# Designing a minibinder for cyanate hydratase

Cyanate hydratase is an enzyme that breaks cyanate down to ammonia and carbon dioxide. The site considered here combines an arginine-rich loop region with a largely hydrophobic patch formed by strands and the C-terminus. The structures, and all comparisons of binding, come from a prediction model rather than from experiments.

Target sequence: MDLVTLDATQHASYPEYCSLLFQGKASKQLSFEQIANHLGRSEVAVAALFYGHARASQEDVEKLCELLGIPPADLSKRLRGFPDRGKGVDMPPKDPLIYRLYEIVQNYGQAYKAVMNEKFGDGIMSAIAFSTKVDKELDDQGNAWAVITMKGKWLPFTRF

Starting binder, 81 residues: GKFLNVEGMTEEQQKDYVEVLIARLISKGVRIAFDEADDGDGEDDPYRINYPENPFYYDDEENSIYFKNLIDVLRYLQKQQ

Predicted structure:
Amino acid sequence: MDLVTLDATQHASYPEYCSLLFQGKASKQLSFEQIANHLGRSEVAVAALFYGHARASQEDVEKLCELLGIPPADLSKRLRGFPDRGKGVDMPPKDPLIYRLYEIVQNYGQAYKAVMNEKFGDGIMSAIAFSTKVDKELDDQGNAWAVITMKGKWLPFTRF
Amino acid sequence: GKFLNVEGMTEEQQKDYVEVLIARLISKGVRIAFDEADDGDGEDDPYRINYPENPFYYDDEENSIYFKNLIDVLRYLQKQQ
């Protein structure tokens, strides 16, 4: 199983507690999927916790510490504090995969807005009441396809 | 309508309204973000409005204002409109 780790170029860009999380993950040989199943969270939500980009609940901290063999005193305050959103990530992104996600918004953002406005009226999709997941599908020739699902609460401007 | 009565809102409604008020400021060119935390130390101010200098990095503690409750956040944001 090829597990995601923090490489040498990433260490300085992320808080030290993120290194502890990745070390625990590697020591226990756990995938994000296995950790997510344990926490009852999505894989992407768990990965965001590992990069310091999201806030954990007290329950998340307890389950992570138990699973990864990390003392709660080393993680709890940092995981439950304010997230460092965007830290360690250049914009536009240099990583080729992340750059393609950025490019989708650049190329299709106006089209998404137009279609959403026809379906929901004027407003925004919540980034707080929000979930996302990644699935793998195979076509008839055995090619893999990534499926990204995003679900966010619609906040109509007319209600506010 | 421009200034909704925030004291009658549920916590969920208050957070929804924060997102809308933030979105209106962003559409006017303001670089602004909202966060919350609960680190278990009994900190009094778990809500943060942040004004990042870099539009792609939202964590600029030097340009942050902290609040003890969502009603104060909403009243602040209403005044910024």

The binder's first helix lies against target L155, F157 and F160, while its strands and a nearby loop meet the stretch around target F82 and R85. Each candidate makes replacements in the parent, the best binder so far, and is compared with it.

## The strands beside target F82 and R85

D35→H replaces a first-strand aspartate that rests against target F82 and P83 and forms a salt bridge with R85. The candidate ranks far lower, and the model cannot place it reliably. Histidine may suit this spot poorly in shape, charge or both.

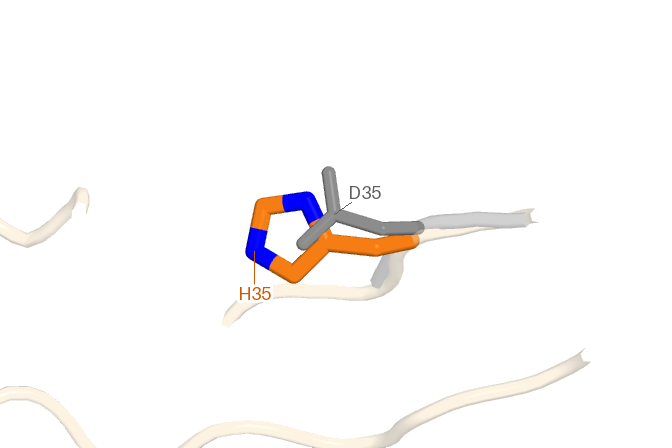
D35→H, with the old side chain gray and the new one orange; target residues, blue in the close-ups, are too distant to appear here. Only one of the repeated predictions is pictured each time, with dashes for its possible hydrogen bonds; the text goes by what most predictions agree on, which may be fewer bonds.

In S27→D + A37→G + P46→I, the helix serine has no stable target contact, the first-strand alanine lies against target G81 and F82, and the second-strand proline grazes F82. The modelled interface improves slightly, and this becomes the parent. I46 now packs against target F82, while G37 makes only light contacts. Binder F34 reaches target I128 and binder D45 pairs with target R55, though binder D38 loses its salt bridge to target R80. Covering the aromatic ring with isoleucine plausibly helps, but no replacement is tested alone.

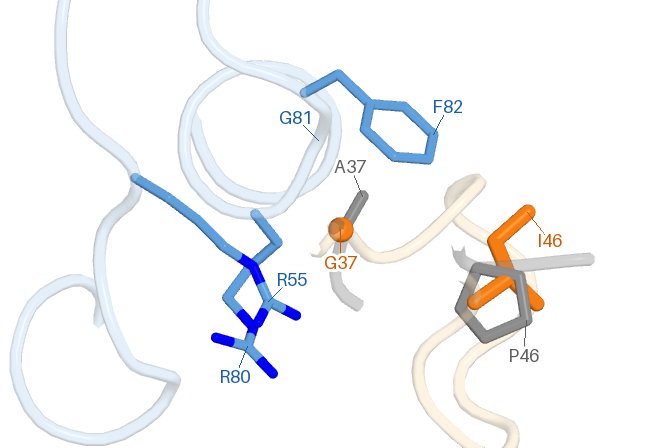
A37→G and P46→I with target R55, R80, G81 and F82.

A33→L enlarges a first-strand residue that has no lasting target contact. The ranking is essentially unchanged. Leucine reaches target R85, but binder D35 loses its salt bridge to that arginine and its contact with target F82. These changes may cancel, and the salt bridge itself seems dispensable.

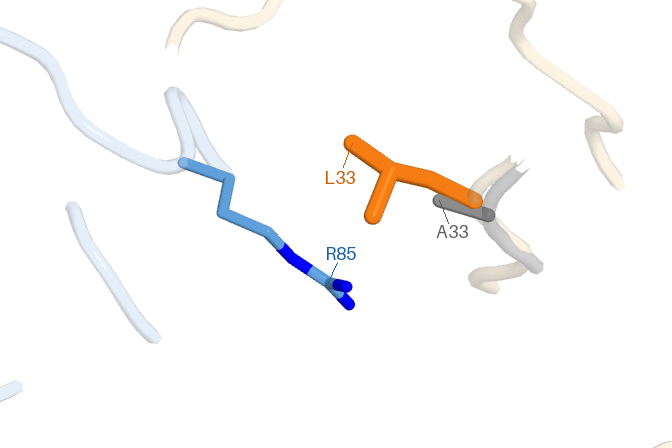
A33→L with target R85.

## The loop facing target M91 and the surrounding fold

F56→Y adds a hydroxyl to a loop ring resting on target M91. The candidate scores level with the parent. Tyrosine keeps that contact, so either ring apparently serves. A salt bridge also appears between binder D16 and target R159, without evident benefit.

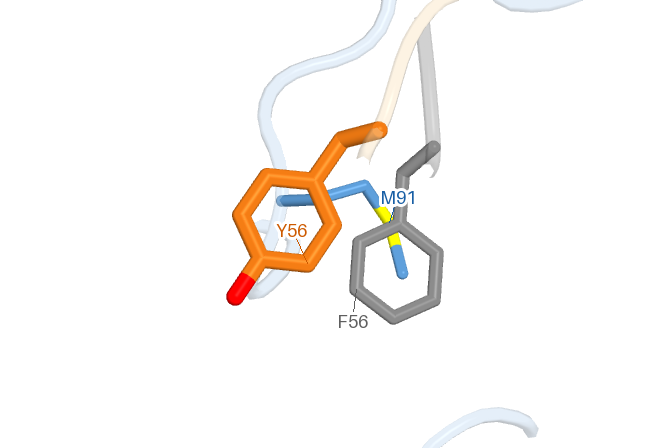
F56→Y with target M91.

I49→V + I71→K + K79→E alters one position in the second strand and two in the second helix, none in steady contact with the target. The result is computed to be neutral, and the parent stays. The new side chains find no partners either, while contacts near the target's C-terminus are both gained and lost.

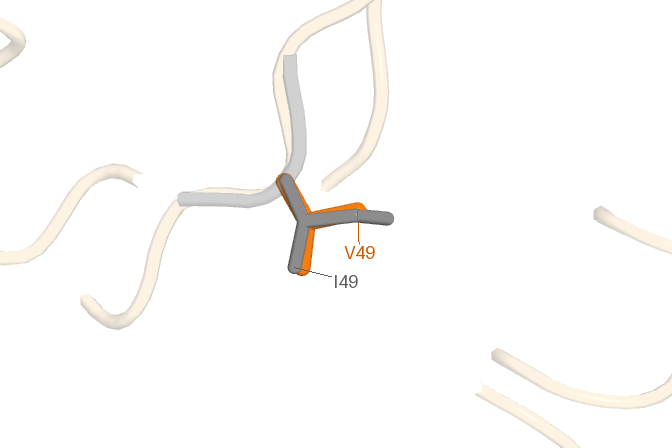
I49→V, with no target residue near enough to draw.

L4→V + F56→N + Y57→D + Y58→E changes loop residues. L4 touches target F160, F56 touches target M91, and Y57 brushes target R85 and G86. Y58 lies against target R85, and their backbones share a hydrogen bond. The modelled interface deteriorates. V4 scarcely reaches F160, N56 and D57 hold no contacts, and E58 trades R85 for a salt bridge with target K87. The new charge pair probably cannot repay the lost packing and hydrogen bond.

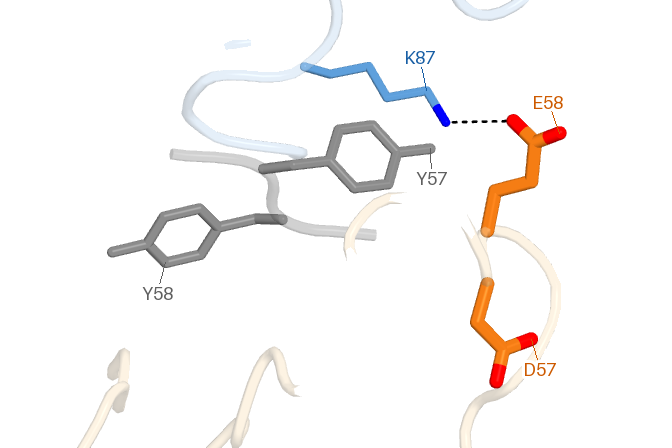
Y57→D and Y58→E with target K87.

In D27→E + I46→Y + E53→D + F56→Y, the two acids have no stable partners, while I46 covers target F82 and F56 meets target M91. This candidate scores far below the parent and has no dependable pose. Since F56→Y is tolerated alone, crowding by the larger Y46 is a reasonable but unproven explanation.

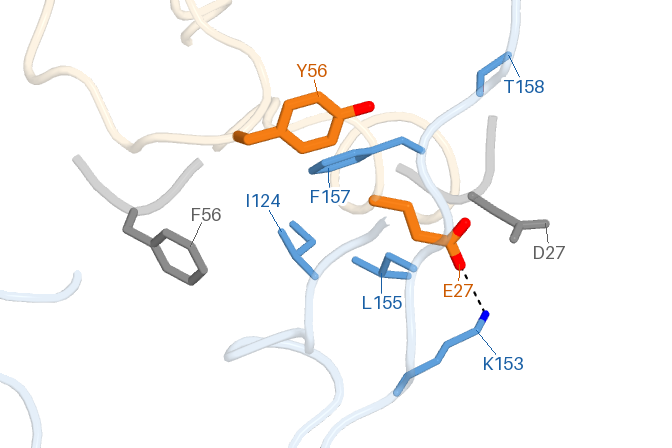
F56→Y and D27→E with target I124, K153, L155, F157 and T158.

D35→H + G37→D + F56→D + Y57→D spans strand and loop. D35 contacts target F82, P83 and R85, and F56 contacts target M91. G37 sits lightly by target R55 and R80 through F82, and Y57 by target R85 and G86. The combination is computed to be strongly unfavorable, leaving the binder's placement uncertain. D35→H alone has a similar effect, so little can be learned about the others.

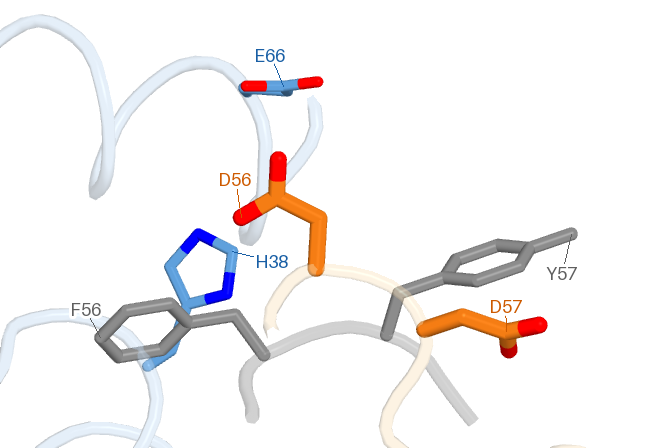
F56→D and Y57→D with target H38 and E66.

Y58→P replaces the loop tyrosine that packs against target R85 and bonds to its backbone. The candidate ranks much lower, with no trustworthy pose. Proline lacks both the aromatic ring and a backbone NH. Because the E58 candidate loses the same contacts yet keeps a pose, proline may also distort the loop.

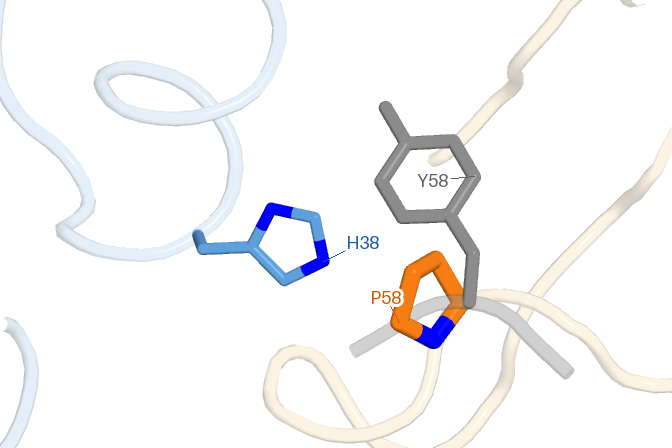
Y58→P with target H38.

A33→L + P52→V + K79→E changes strand, loop and helix positions that lack steady target contacts. It ranks about even with the parent and is not kept. L33 again meets target R85, and the binder's loop gains contacts with target D90 and M91. Binder D35 and I46 both leave target F82, which may offset those gains.

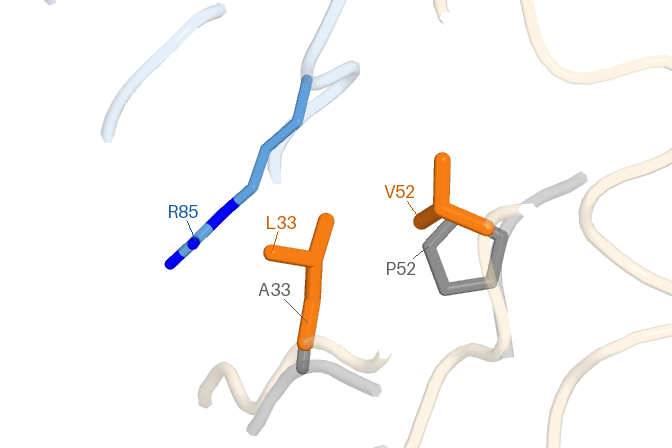
A33→L and P52→V with target R85.

I49→V, now alone, trims a second-strand residue with no regular target partner. It scores slightly above the parent and is carried forward. Valine makes no steady contact either, and binder D35 loses its packing against target F82, so the contacts do not explain this small gain.

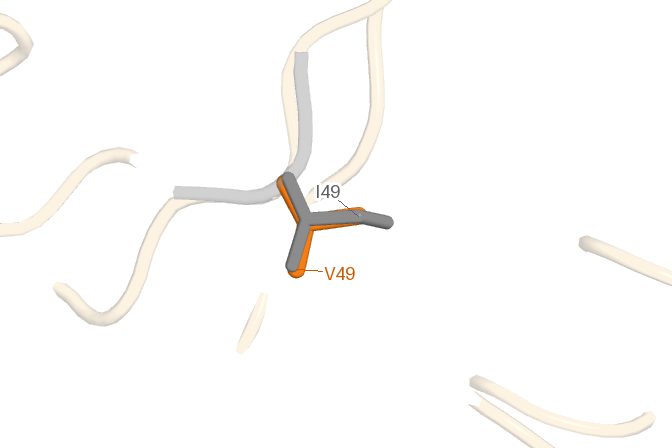
I49→V, with no target residue within drawing distance.

## The first helix and the strand contacts

Q13→E + K15→Y + A33→L + P52→V joins two first-helix replacements to a pair seen earlier. Of the old residues, only Q13 even brushes the target, at F160. The modelled interface improves, and all four enter the parent. E13 lightly touches target R159 and F160, Y15 grazes target I128, and L33 and V52 have no steady partners. Binder D16 and E36 gain salt bridges to target R159 and R55 respectively, and binder V20 meets target L155. An acid near R159 and a ring near I128 may seat the helix better, although their contributions are not isolated.

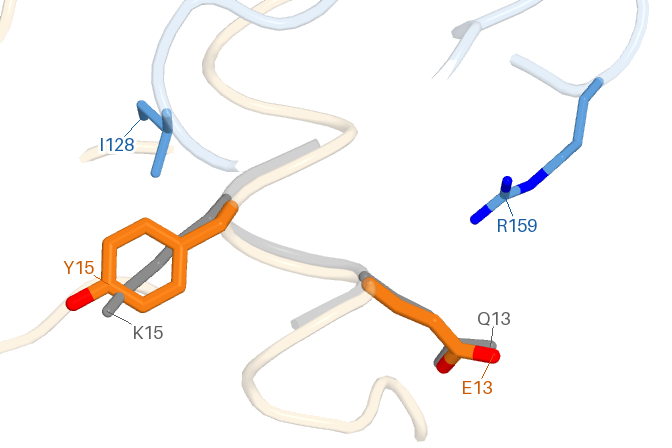
Q13→E and K15→Y with target I128 and R159.

D38→N removes the charge from a first-strand residue that leans on target R80 and shares a backbone hydrogen bond with it. The replacement is computed to be slightly favorable and is kept. Asparagine preserves both contacts and adds a side-chain hydrogen bond to the R80 backbone. Its amide can donate a hydrogen bond where aspartate cannot, which likely explains the gain.

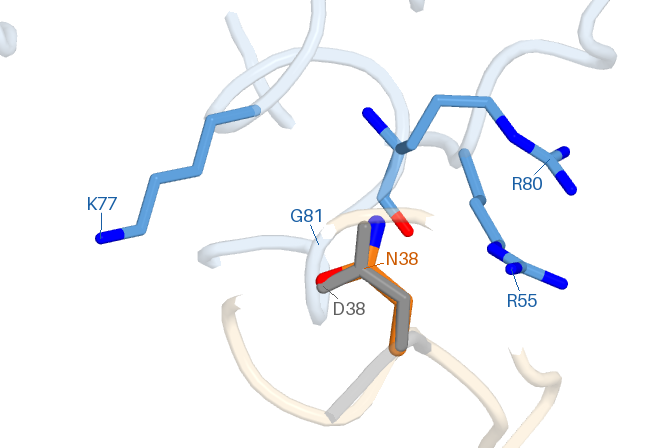
D38→N with target R55, K77, R80 and G81.

Y17→I replaces a first-helix ring that rests on target F160. The candidate ranks lower. Isoleucine still touches F160, and the binder's N-terminus gains backbone hydrogen bonds there. However, binder L4 and D16 lose that residue, and binder V20 leaves target L155. Tyrosine's broad ring may organize the packing of this whole patch.

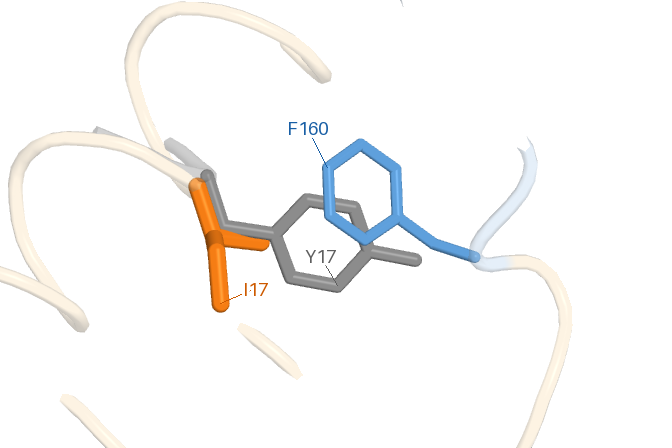
Y17→I with target F160.

G37→D adds a side chain to the first-strand glycine, whose backbone now hydrogen-bonds to target R55. The modelled interface deteriorates sharply, and no reliable pose remains. Despite the nearby arginines, there is probably too little room for aspartate where alanine and glycine both fit.

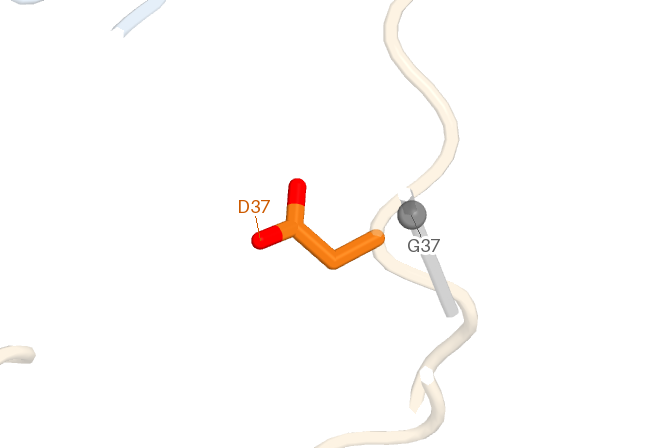
G37→D, with no target residue close enough to show.

In F34→E + I46→D + R48→I + E61→H, strand residue F34 contacts target I128, I46 and R48 both lie against target F82, and loop residue E61 sits near the like-charged target D84. The candidate scores far below the parent and cannot be placed with confidence. Putting acids at two hydrophobic contacts plausibly outweighs any relief of repulsion, though the four effects cannot be separated.

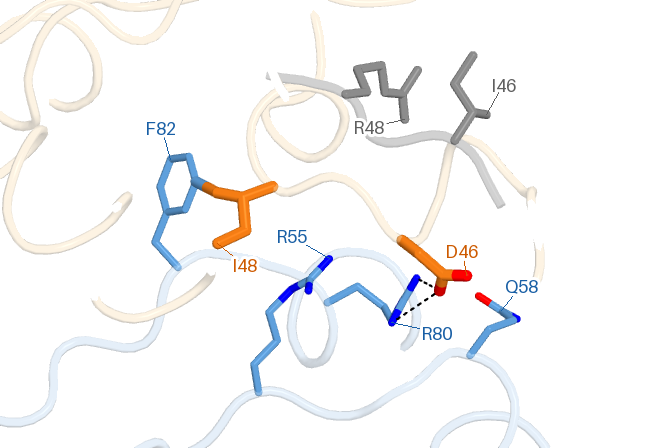
I46→D and R48→I with target R55, Q58, R80 and F82.

## The whole interface

The best design carries Q13→E + K15→Y + S27→D + A33→L + A37→G + D38→N + P46→I + I49→V + P52→V. It ranks far higher than the starting binder, and its interface is predicted with moderate confidence.

Final sequence: GKFLNVEGMTEEEQYDYVEVLIARLIDKGVRILFDEGNDGDGEDDIYRVNYVENPFYYDDEENSIYFKNLIDVLRYLQKQQ

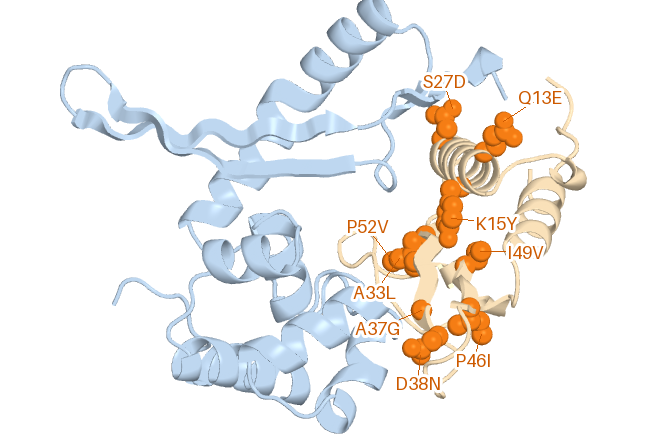
The final complex, with the target pale blue, the binder pale orange and side chains that differ from the start as orange spheres.

Along the binder's first helix, the predictions favor an aromatic ring at 17 and compact nonpolar residues at 20 and 23, covering target I124, L155, F157 and F160. Acids border this patch: binder E12 and D16 pair with target K153, D16 also reaches target R159, and binder E19 hydrogen-bonds to target S126.

In the binder's strands, the favored design has hydrophobic residues at 34 and 46 against target I128 and F82, with binder R48 and Y66 also covering F82. It places acids at 36 and 45 beside target R55, a very small residue at 37, and an amide at 38 for the target R80 backbone. At loop position 56, either phenylalanine or tyrosine suits target M91.

The predictions argue against binder H35, D37, P58 and, less strongly, I17, each unfavorable on its own, even though positions 35 and 58 are not among the final design's steady contacts. Combinations that exchange packing residues for acids also fare poorly, so on this positively charged site negative charge seems best placed around the hydrophobic contacts, leaving them intact.